The target was a DUF5616 domain-containing protein from Bacillota.

Target sequence: MLPLEIAKNGCMHIDGFNLIITFEVALSGSPLILGNDGVIRDLAGLRGTYKPIDKTDIALQLIGNKLNQLEVPEVIFFLDAPVSNSGILKSKITNLEDTWKIPLNVELVSNPDSILSKMERVVTSDSIILDECKSWFNLSRKIIEENINNPWIISFKNMH

Starting minibinder sequence: MLKKIIEALLKAIKDYGPDDPDWPERIKEGLEKNTDGVVEEAEVFQDKNNPKRVEIVIRLRKEQ

Predicted structure:
Amino acid sequence: MLPLEIAKNGCMHIDGFNLIITFEVALSGSPLILGNDGVIRDLAGLRGTYKPIDKTDIALQLIGNKLNQLEVPEVIFFLDAPVSNSGILKSKITNLEDTWKIPLNVELVSNPDSILSKMERVVTSDSIILDECKSWFNLSRKIIEENINNPWIISFKNMH
Amino acid sequence: MLKKIIEALLKAIKDYGPDDPDWPERIKEGLEKNTDGVVEEAEVFQDKNNPKRVEIVIRLRKEQ
């Protein structure tokens, strides 16, 4: 896990649906899981279908504000092309480049997990990607802690 | 194993929230009874000052 102080040093590679859905769940007041790795995950993160909800634009605003605060120089979003409404989400994010003032690409790909698992400076809550990628930022937890008032957090601990 | 734990947790909290006084027992029962033996024992601790902060302490079946 990379410290956020070095987020300014290069391109950030974002698991787009994973990150945005996590914030939509958090904004809805639904329960979140805090893992032993320090990563916050939505409880229903096994959903395979993206549906636009009224919180998508708010989620993107929170992401953009944080990327600017961290002075991230370039961002690439990876979206799973077969997911319903992936083109709508790509368009929403692409239209934010002028607002964010950050070089921004959105790539529709057939398997984001296999791509991100080989990259550095990754943003995701997917445990398989986090185990396999070269390096990652815990961006979602930082944004949630700073912007969500009293989120519903469930944590797990082993009994000995 | 994690998938079974998540599914049992979701089932247990479907109709109830942290303001329900029986909520901790519902989570405990869901984890102990509905994970196909993956969770052998669970204890649920809800912060008295913030019911939205919950710690679940579990003992897992030893892996094959």
């Amino acid at each position: 896990m990379l410290p956020l102080e070095i987020a300014k040093n290069g391109c950030m590679h974002i698991d787009g649906f994973n990150l945005i859905i996590t914030f939509e769940v958090a904004l809805s007041g639904s329960p979140l899981i805090l893992g032993n790795d320090g990563v916050i995950r939505d409880l229903a993160g096994l959903r395979g279908t993206y549906k636009p909800i009224d919180k998508t634009d708010i989620a993107l605003q929170l992401i953009g504000n944080k990327l600017n605060q961290l002075e991230v120089p370039e961002v690439i979003f990876f979206l799973d092309a077969p997911v319903s409404n992936s083109g709508i989400l790509k368009s929403k994010i692409t239209n934010l480049e002028d607002t964010w003032k950050i070089p921004l690409n959105v790539e529709l790909v057939s398997n984001p997990d296999s791509i991100l698992s080989k990259m550095e400076r990754v943003v995701t809550s997917d445990s398989i990607i986090l185990d396999e990628c070269k390096s990652w930022f815990n961006l979602s937890r930082k944004i949630i802690e700073e912007n969500i008032n009293n989120p519903w957090i469930i944590s797990f601990k082993n009994m000995h | 194993m994690l998938k079974k734990i998540i599914e049992a947790l979701l089932k247990a909290i479907k109709d109830y929230g942290p303001d329900d006084p029986d909520w901790p027992e519902r989570i405990k029962e869901g984890l102990e009874k509905n994970t196909d033996g993956v969770v052998e024992e669970a204890e649920v601790f809800q912060d008295k000052n913030n019911p939205k902060r919950v710690e679940i302490v579990i003992r897992l079946r030893k892996e094959q």

All structures and binding outcomes described here were computed, and none was measured.

The first variant, R53F, was predicted to bind worse than the starting design, which served as the reference. Arg53, in the binder's second strand, had donated a hydrogen bond to the backbone of target Pro151 and rested against Ile153. Phenylalanine kept Ile153 and reached Ser155, but its ring could not supply that bond, and the neighbouring bond from binder Asn50 to target Asn150 also disappeared. These polar links were probably worth more than the added nonpolar surface.

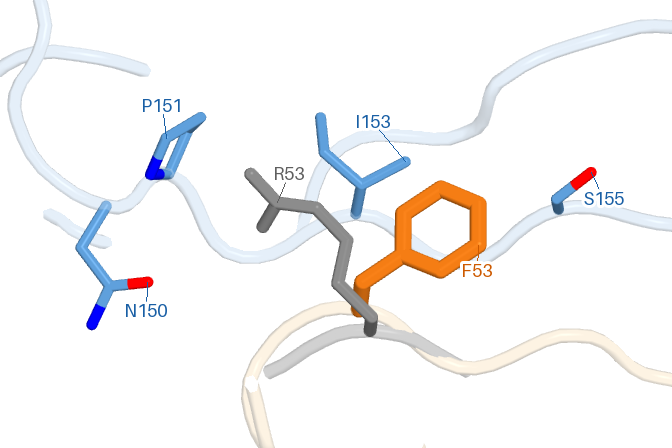
Replacement R53F beside target Asn150, Pro151, Ile153 and Ser155, with the old side chain in gray, the new one in orange and target residues in blue. Each close-up shows one of several predicted models, with close polar atoms joined by dashes; only those that persist from model to model count as bonds in the text.

With E41K, predicted binding was essentially unchanged. Both glutamate and lysine lay against target Met159 from the binder's first strand, which suggested that this contact was indifferent to the sign of the charge.

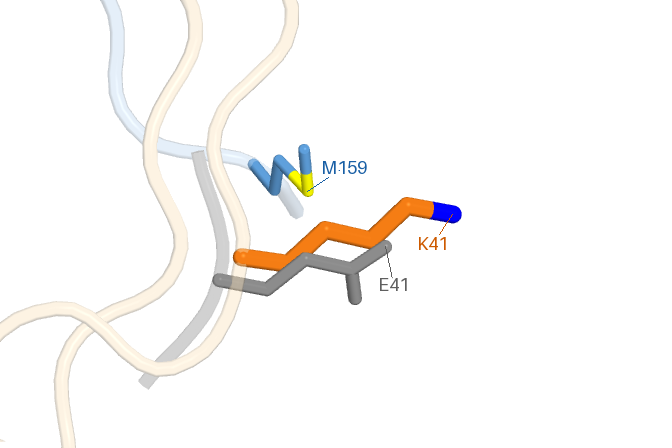
Replacement E41K beside target Met159.

A variant combining I6L, L10N, E55R and R59Q was predicted to bind worse. In the first helix, positions 6 and 10 still met target Leu43, although asparagine offered a polar amide to that hydrocarbon side chain. In the second strand, Arg55 lost the glutamate's contact with target Lys157, possibly through charge repulsion, and Gln59 only grazed Met159 and His160. No single replacement could be held responsible.

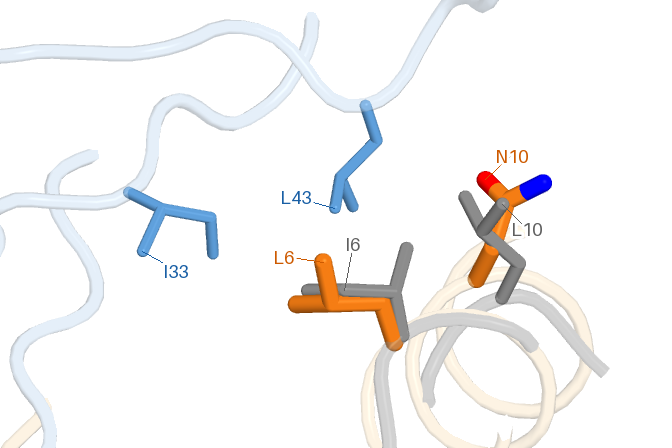
Replacements I6L and L10N near target Ile33 and Leu43.

R59N alone made no appreciable difference to predicted binding. Asparagine preserved the contact with target Met159, so this position in the second strand seemed to need neither the length nor the charge of arginine.

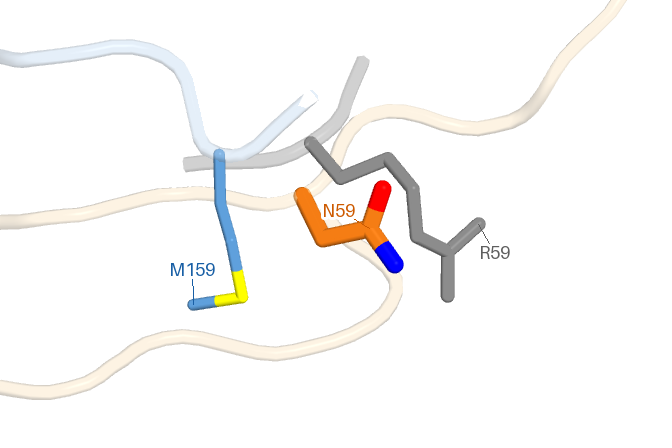
Replacement R59N beside target Met159.

Binding was predicted to be worse with L9M, K52L, R53N and E55R together. Met9 retained target Ile154 and Phe156, while Leu52, in the loop before the second strand, retained Trp152 and the backbone bond to Ile153. The shorter Asn53, however, no longer bonded to target Pro151, and the link from binder Asn50 to target Asn150 was lost, as with R53F. Arg55 hardly reached Lys157. These losses plausibly outweighed a new contact between binder Ile6 and target Phe156.

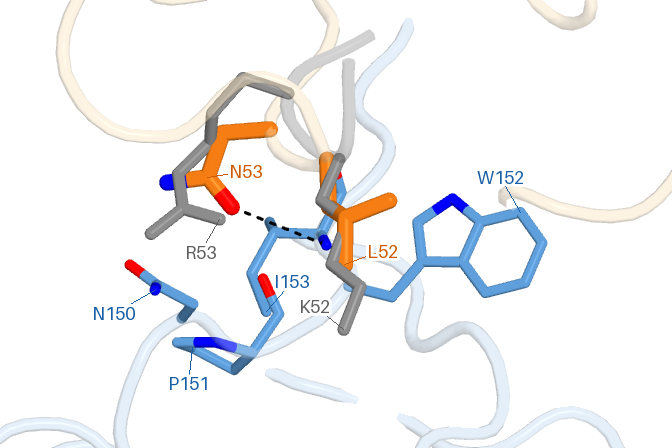
Replacements K52L and R53N near target Asn150, Pro151, Trp152 and Ile153.

The combination of K52R, V57I, I58V and R59M was also predicted to bind worse. Arg52 added contacts with target Asn150 and Pro151, but farther along the binder, Ile57 lost target Lys157 and Met59 made only marginal contact with Met159. Val58 kept Phe156 and the backbone bonds to Lys157 and Met159. Looser packing at this end of the second strand was one possible cause.

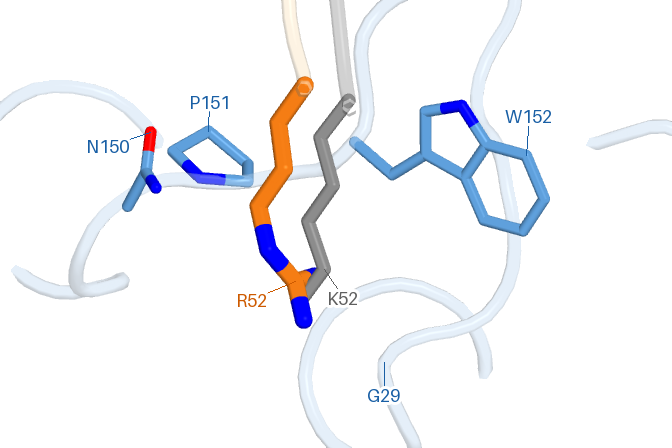
Replacement K52R near target Gly29, Asn150, Pro151 and Trp152.

The variant carrying L10A, W23F, V57K and I58L was predicted to bind better, and it became the reference. Ala10 still met target Leu43, and Phe23, in the second helix, still met Trp152. Lys57 remained against target Lys157 and Met159, while Leu58 kept Phe156 and its backbone bonds. Smaller side chains at positions 10 and 23 may have eased the fit, but the unchanged partners did not explain the gain or single out a replacement.

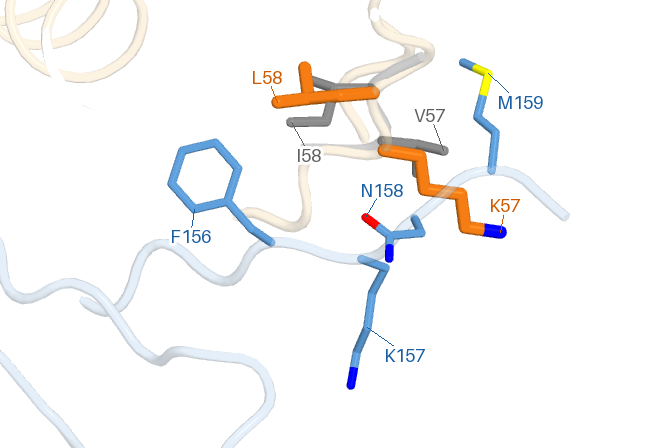
Replacements I58L and V57K near target Phe156, Lys157, Asn158 and Met159.

On this background, E41F was predicted to bind about as well as the reference. The ring took over the contact with target Met159, and binder Glu7 came against target Arg47. Aromatic rings often pair favorably with methionine, yet here phenylalanine offered no evident advantage over glutamate.

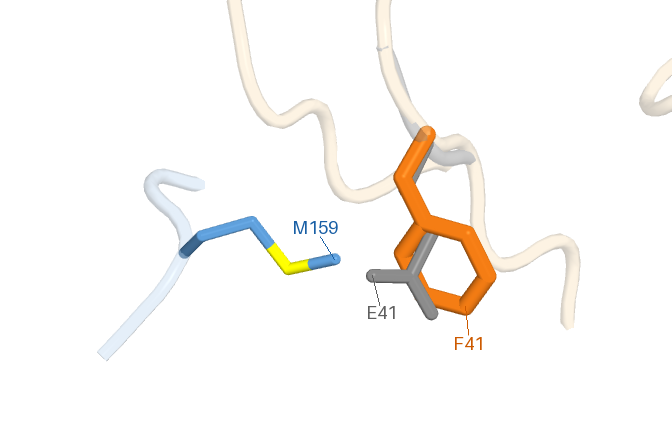
Replacement E41F beside target Met159.

Together, A10T, P18L, E41Y and R53E were predicted to bind far worse. The binder could not be placed reliably, so its new contacts were unknown. In the reference, these positions had met target Leu43, Trp152, Met159 and the Pro151 region, respectively. Glutamate could not donate the arginine's hydrogen bond to the Pro151 backbone, making R53E a reasonable suspect, although the other replacements might have contributed.

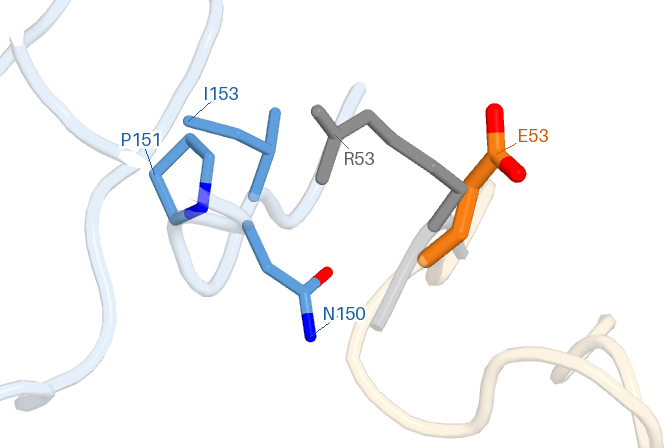
Replacement R53E near target Asn150, Pro151 and Ile153.

The single replacement I13R was predicted to bind far worse. Ile13, in the first helix, had sat among target Pro31, Trp152 and Ile154. Arginine kept Pro31 and Trp152 but lost Ile154, and binder Val54 lost its packing against Ile154 as well. A long, charged side chain apparently fitted poorly in this largely nonpolar site and disturbed the adjoining strand.

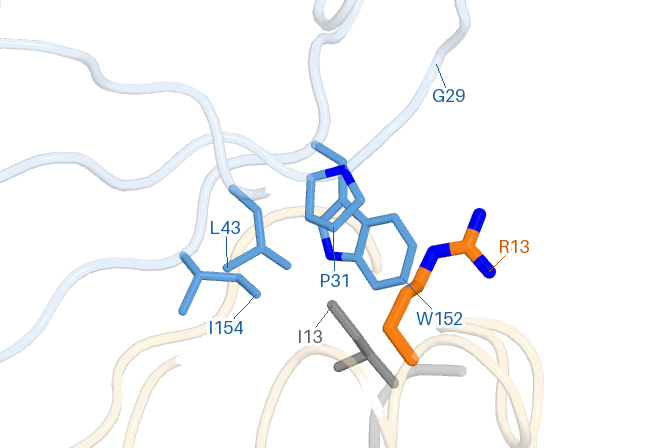
Replacement I13R near target Gly29, Pro31, Leu43, Trp152 and Ile154.

A42L, V54I, E55P and K57E gave a variant predicted to bind worse. Position 42, in the first strand, remained at the fringe of target Met159, and Ile54 preserved the valine's interactions. Pro55 and Glu57 both lost contact with target Lys157, despite the glutamate's complementary charge. Proline lacks a backbone amide hydrogen and may also have strained the strand. Gains elsewhere, including a bond from binder Arg59 to the backbone of target His160, did not compensate.

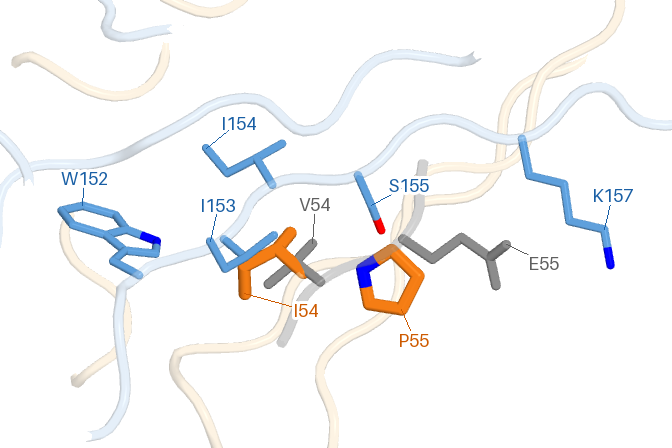
Replacements V54I and E55P near target Trp152, Ile153, Ile154, Ser155 and Lys157.

Far worse binding was predicted for E7A, A10I, I13Y and E41I, and no dependable arrangement of the complex emerged. Glu7 had lacked a stable target partner, and position 41 had tolerated earlier changes. Suspicion therefore fell on the first helix, where added bulk at position 10, facing target Leu43, and position 13, facing Pro31 and Trp152, might have crowded the interface.

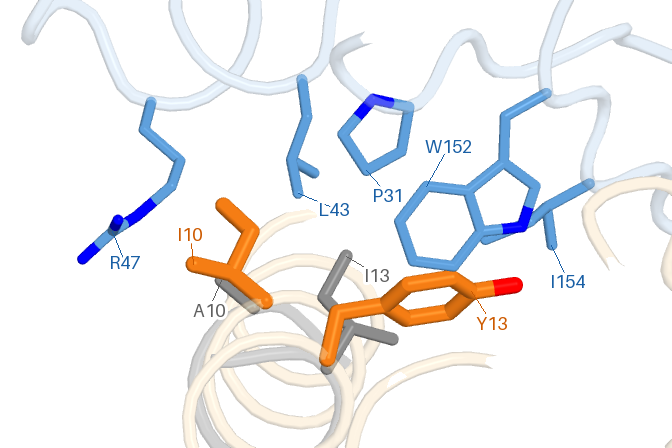
Replacements I13Y and A10I near target Pro31, Leu43, Arg47, Trp152 and Ile154, with the variant laid onto the reference's pose.

The variant with E7M, K52R, V54A and L58E was predicted to bind worse. Met7 found no lasting partner, whereas Arg52 added target Asn150 and binder Leu9 gained Ile33. The backbone bonds at positions 54 and 58 survived, but Ala54 was too short to reach target Ile154, and Glu58 placed a carboxylate beside Phe156. Both changes probably weakened the hydrophobic packing along the paired strands.

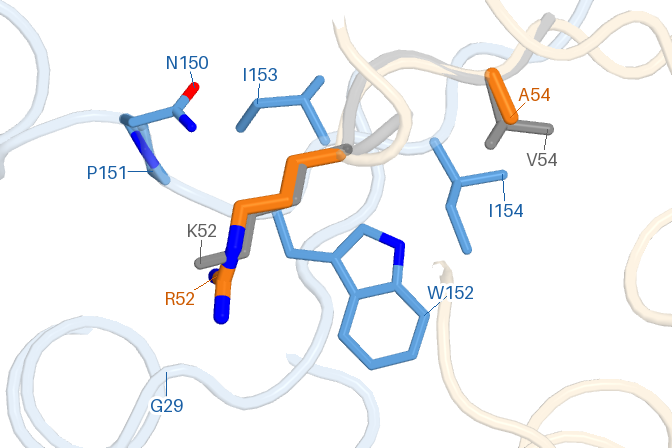
Replacements K52R and V54A near target Gly29, Asn150, Pro151, Trp152, Ile153 and Ile154.

E55L was predicted to bind better and was carried forward in the new reference. Glutamate had lain against target Lys157, whereas leucine met Phe156, and binder Leu9 shifted its contact from Phe156 to Ile154. Because this replacement was made alone, the gain could be assigned to it. Nonpolar contact at this strand position appeared more useful than an opposite charge near the lysine.

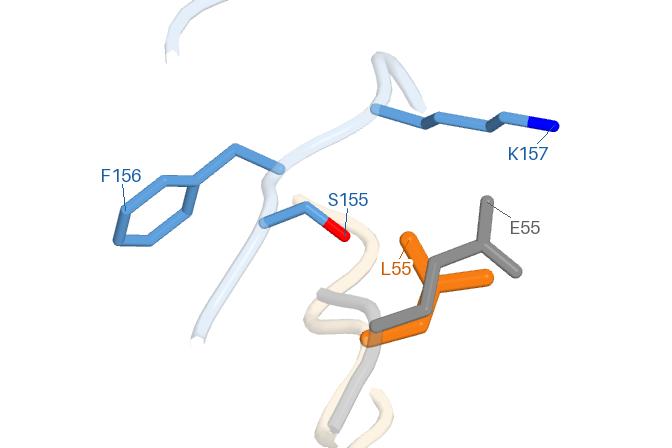
Replacement E55L near target Ser155, Phe156 and Lys157.

A10F, F23W, K52N and L55E were jointly predicted to bind far worse. Phe10 met target Leu43 and Arg47, as alanine had in the reference, and Trp23 stayed against Trp152. Asn52 gained a hydrogen bond to the backbone of target Asn150, and Glu55 traded Phe156 for a salt bridge with Lys157. The new polar bonds thus did not ensure a better design. Reversing E55L probably cost something, and the larger side chains may have added strain, but the contacts did not account for the size of the decline.

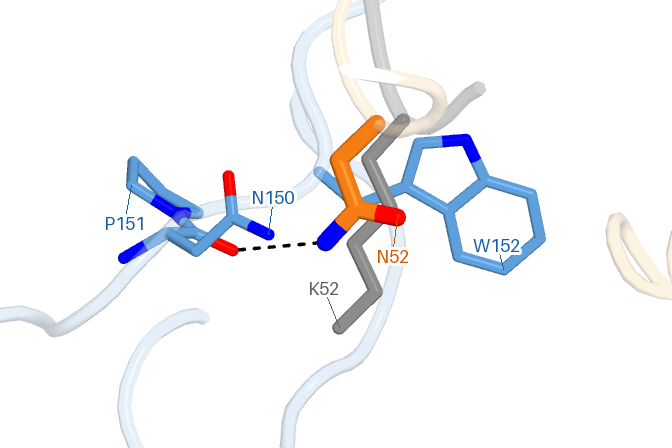
Replacement K52N near target Asn150, Pro151 and Trp152.

The set P18I, F23L, K52Y and L58F was likewise predicted to bind far worse, with the binder's placement too uncertain to interpret. Binder Pro18, Phe23 and Lys52 had all touched target Trp152, so its surroundings were altered from several sides at once. Leu58 had lain against target Phe156, where a rigid ring might have been harder to accommodate. Either disturbance could have mattered.

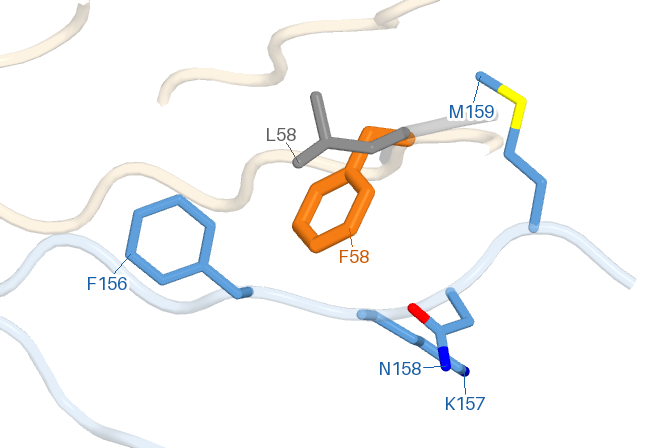
Replacement L58F near target Phe156, Lys157, Asn158 and Met159.

For A10I, F23T, K52R and L58M, the prediction was worse binding. Ile10 and Met58 kept their predecessors' partners, Arg52 again added target Asn150, and binder Leu55 gained Ser155. The clearest loss lay in the second helix, where the small, polar Thr23 scarcely reached target Trp152. This suggested a role for the aromatic ring, though the extra bulk at position 10 could also have contributed.

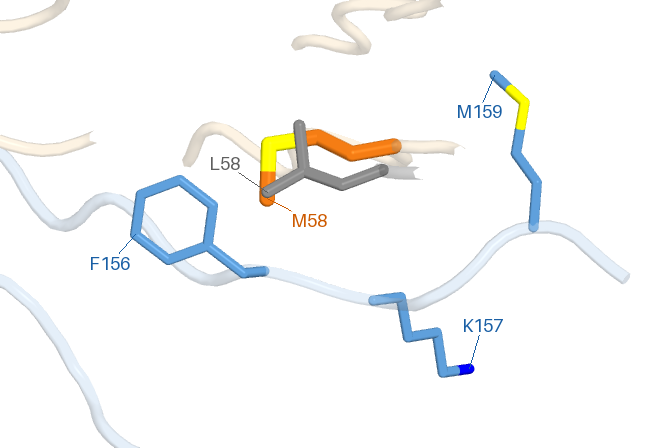
Replacement L58M near target Phe156, Lys157 and Met159.

The variant combining I6L, I13T, E25Q and K52R was predicted to bind better and became the reference. Leu6 kept target Leu43 and Leu46 while exchanging Arg47 for Phe156. The compact Thr13 retained Pro31 and Trp152, and its hydroxyl allowed a hydrogen bond to Arg47. Arg52 added contact with Asn150 and a bond to the backbone of Gly29, while position 25, in the second helix, remained without a steady partner. Binder Leu9 also regained target Phe156, and binder Lys14 met Arg47. The new bonds may have helped, but I6L and K52R had both appeared in poorer variants, and no replacement was isolated.

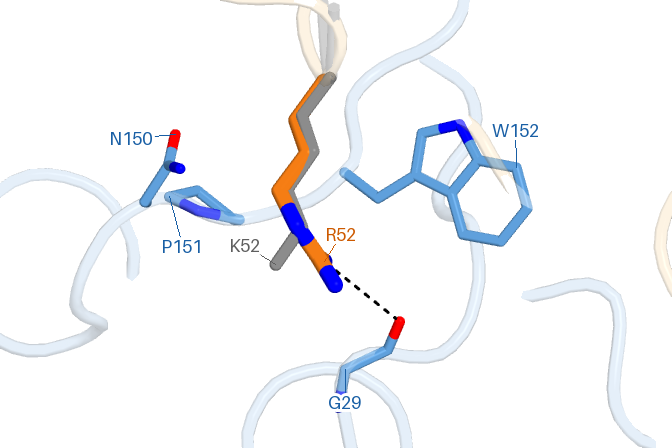
Replacement K52R near target Gly29, Asn150, Pro151 and Trp152.

This design was the best overall and was predicted to bind far better than the start, with a confidently modelled interface. It carried I6L, L10A, I13T, W23F, E25Q, K52R, E55L, V57K and I58L.

Final sequence: MLKKILEALAKATKDYGPDDPDFPQRIKEGLEKNTDGVVEEAEVFQDKNNPRRVLIKLRLRKEQ

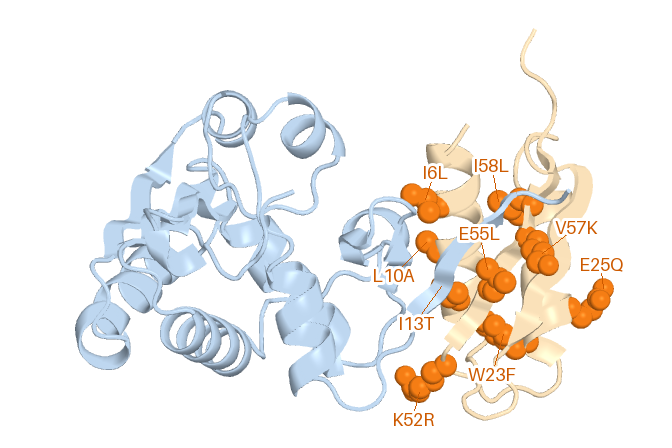
The whole final complex, with the target in pale blue, the binder in pale orange and side chains that differ from the start as orange spheres.

Overall, the predictions favored a binder that paired with the target strand from Ile153 to Met159 through backbone bonds at positions 52, 54, 56 and 58. Aliphatic side chains covered target Ile154 and Phe156: Val54, Leu55, Ile56 and Leu58 from the strand, and Ile5, Leu6 and Leu9 from the first helix. Of these, Leu55 had the most direct support. Binder Arg53 was favored, apparently for its bond to the Pro151 backbone and its support of the link between binder Asn50 and target Asn150.

With less certainty, the predictions favored alanine at position 10 against target Leu43, a compact residue at position 13 able to bond with Arg47, and Pro18, Phe23 and Arg52 around Trp152. Binder positions 41 and 59, beside target Met159, tolerated the single replacements tried. The clearest changes to avoid were arginine at position 13 and phenylalanine at position 53. Combined replacements also cautioned against bulk at position 10, small side chains at 23 or 54, proline or arginine at 55, and a charge at 58.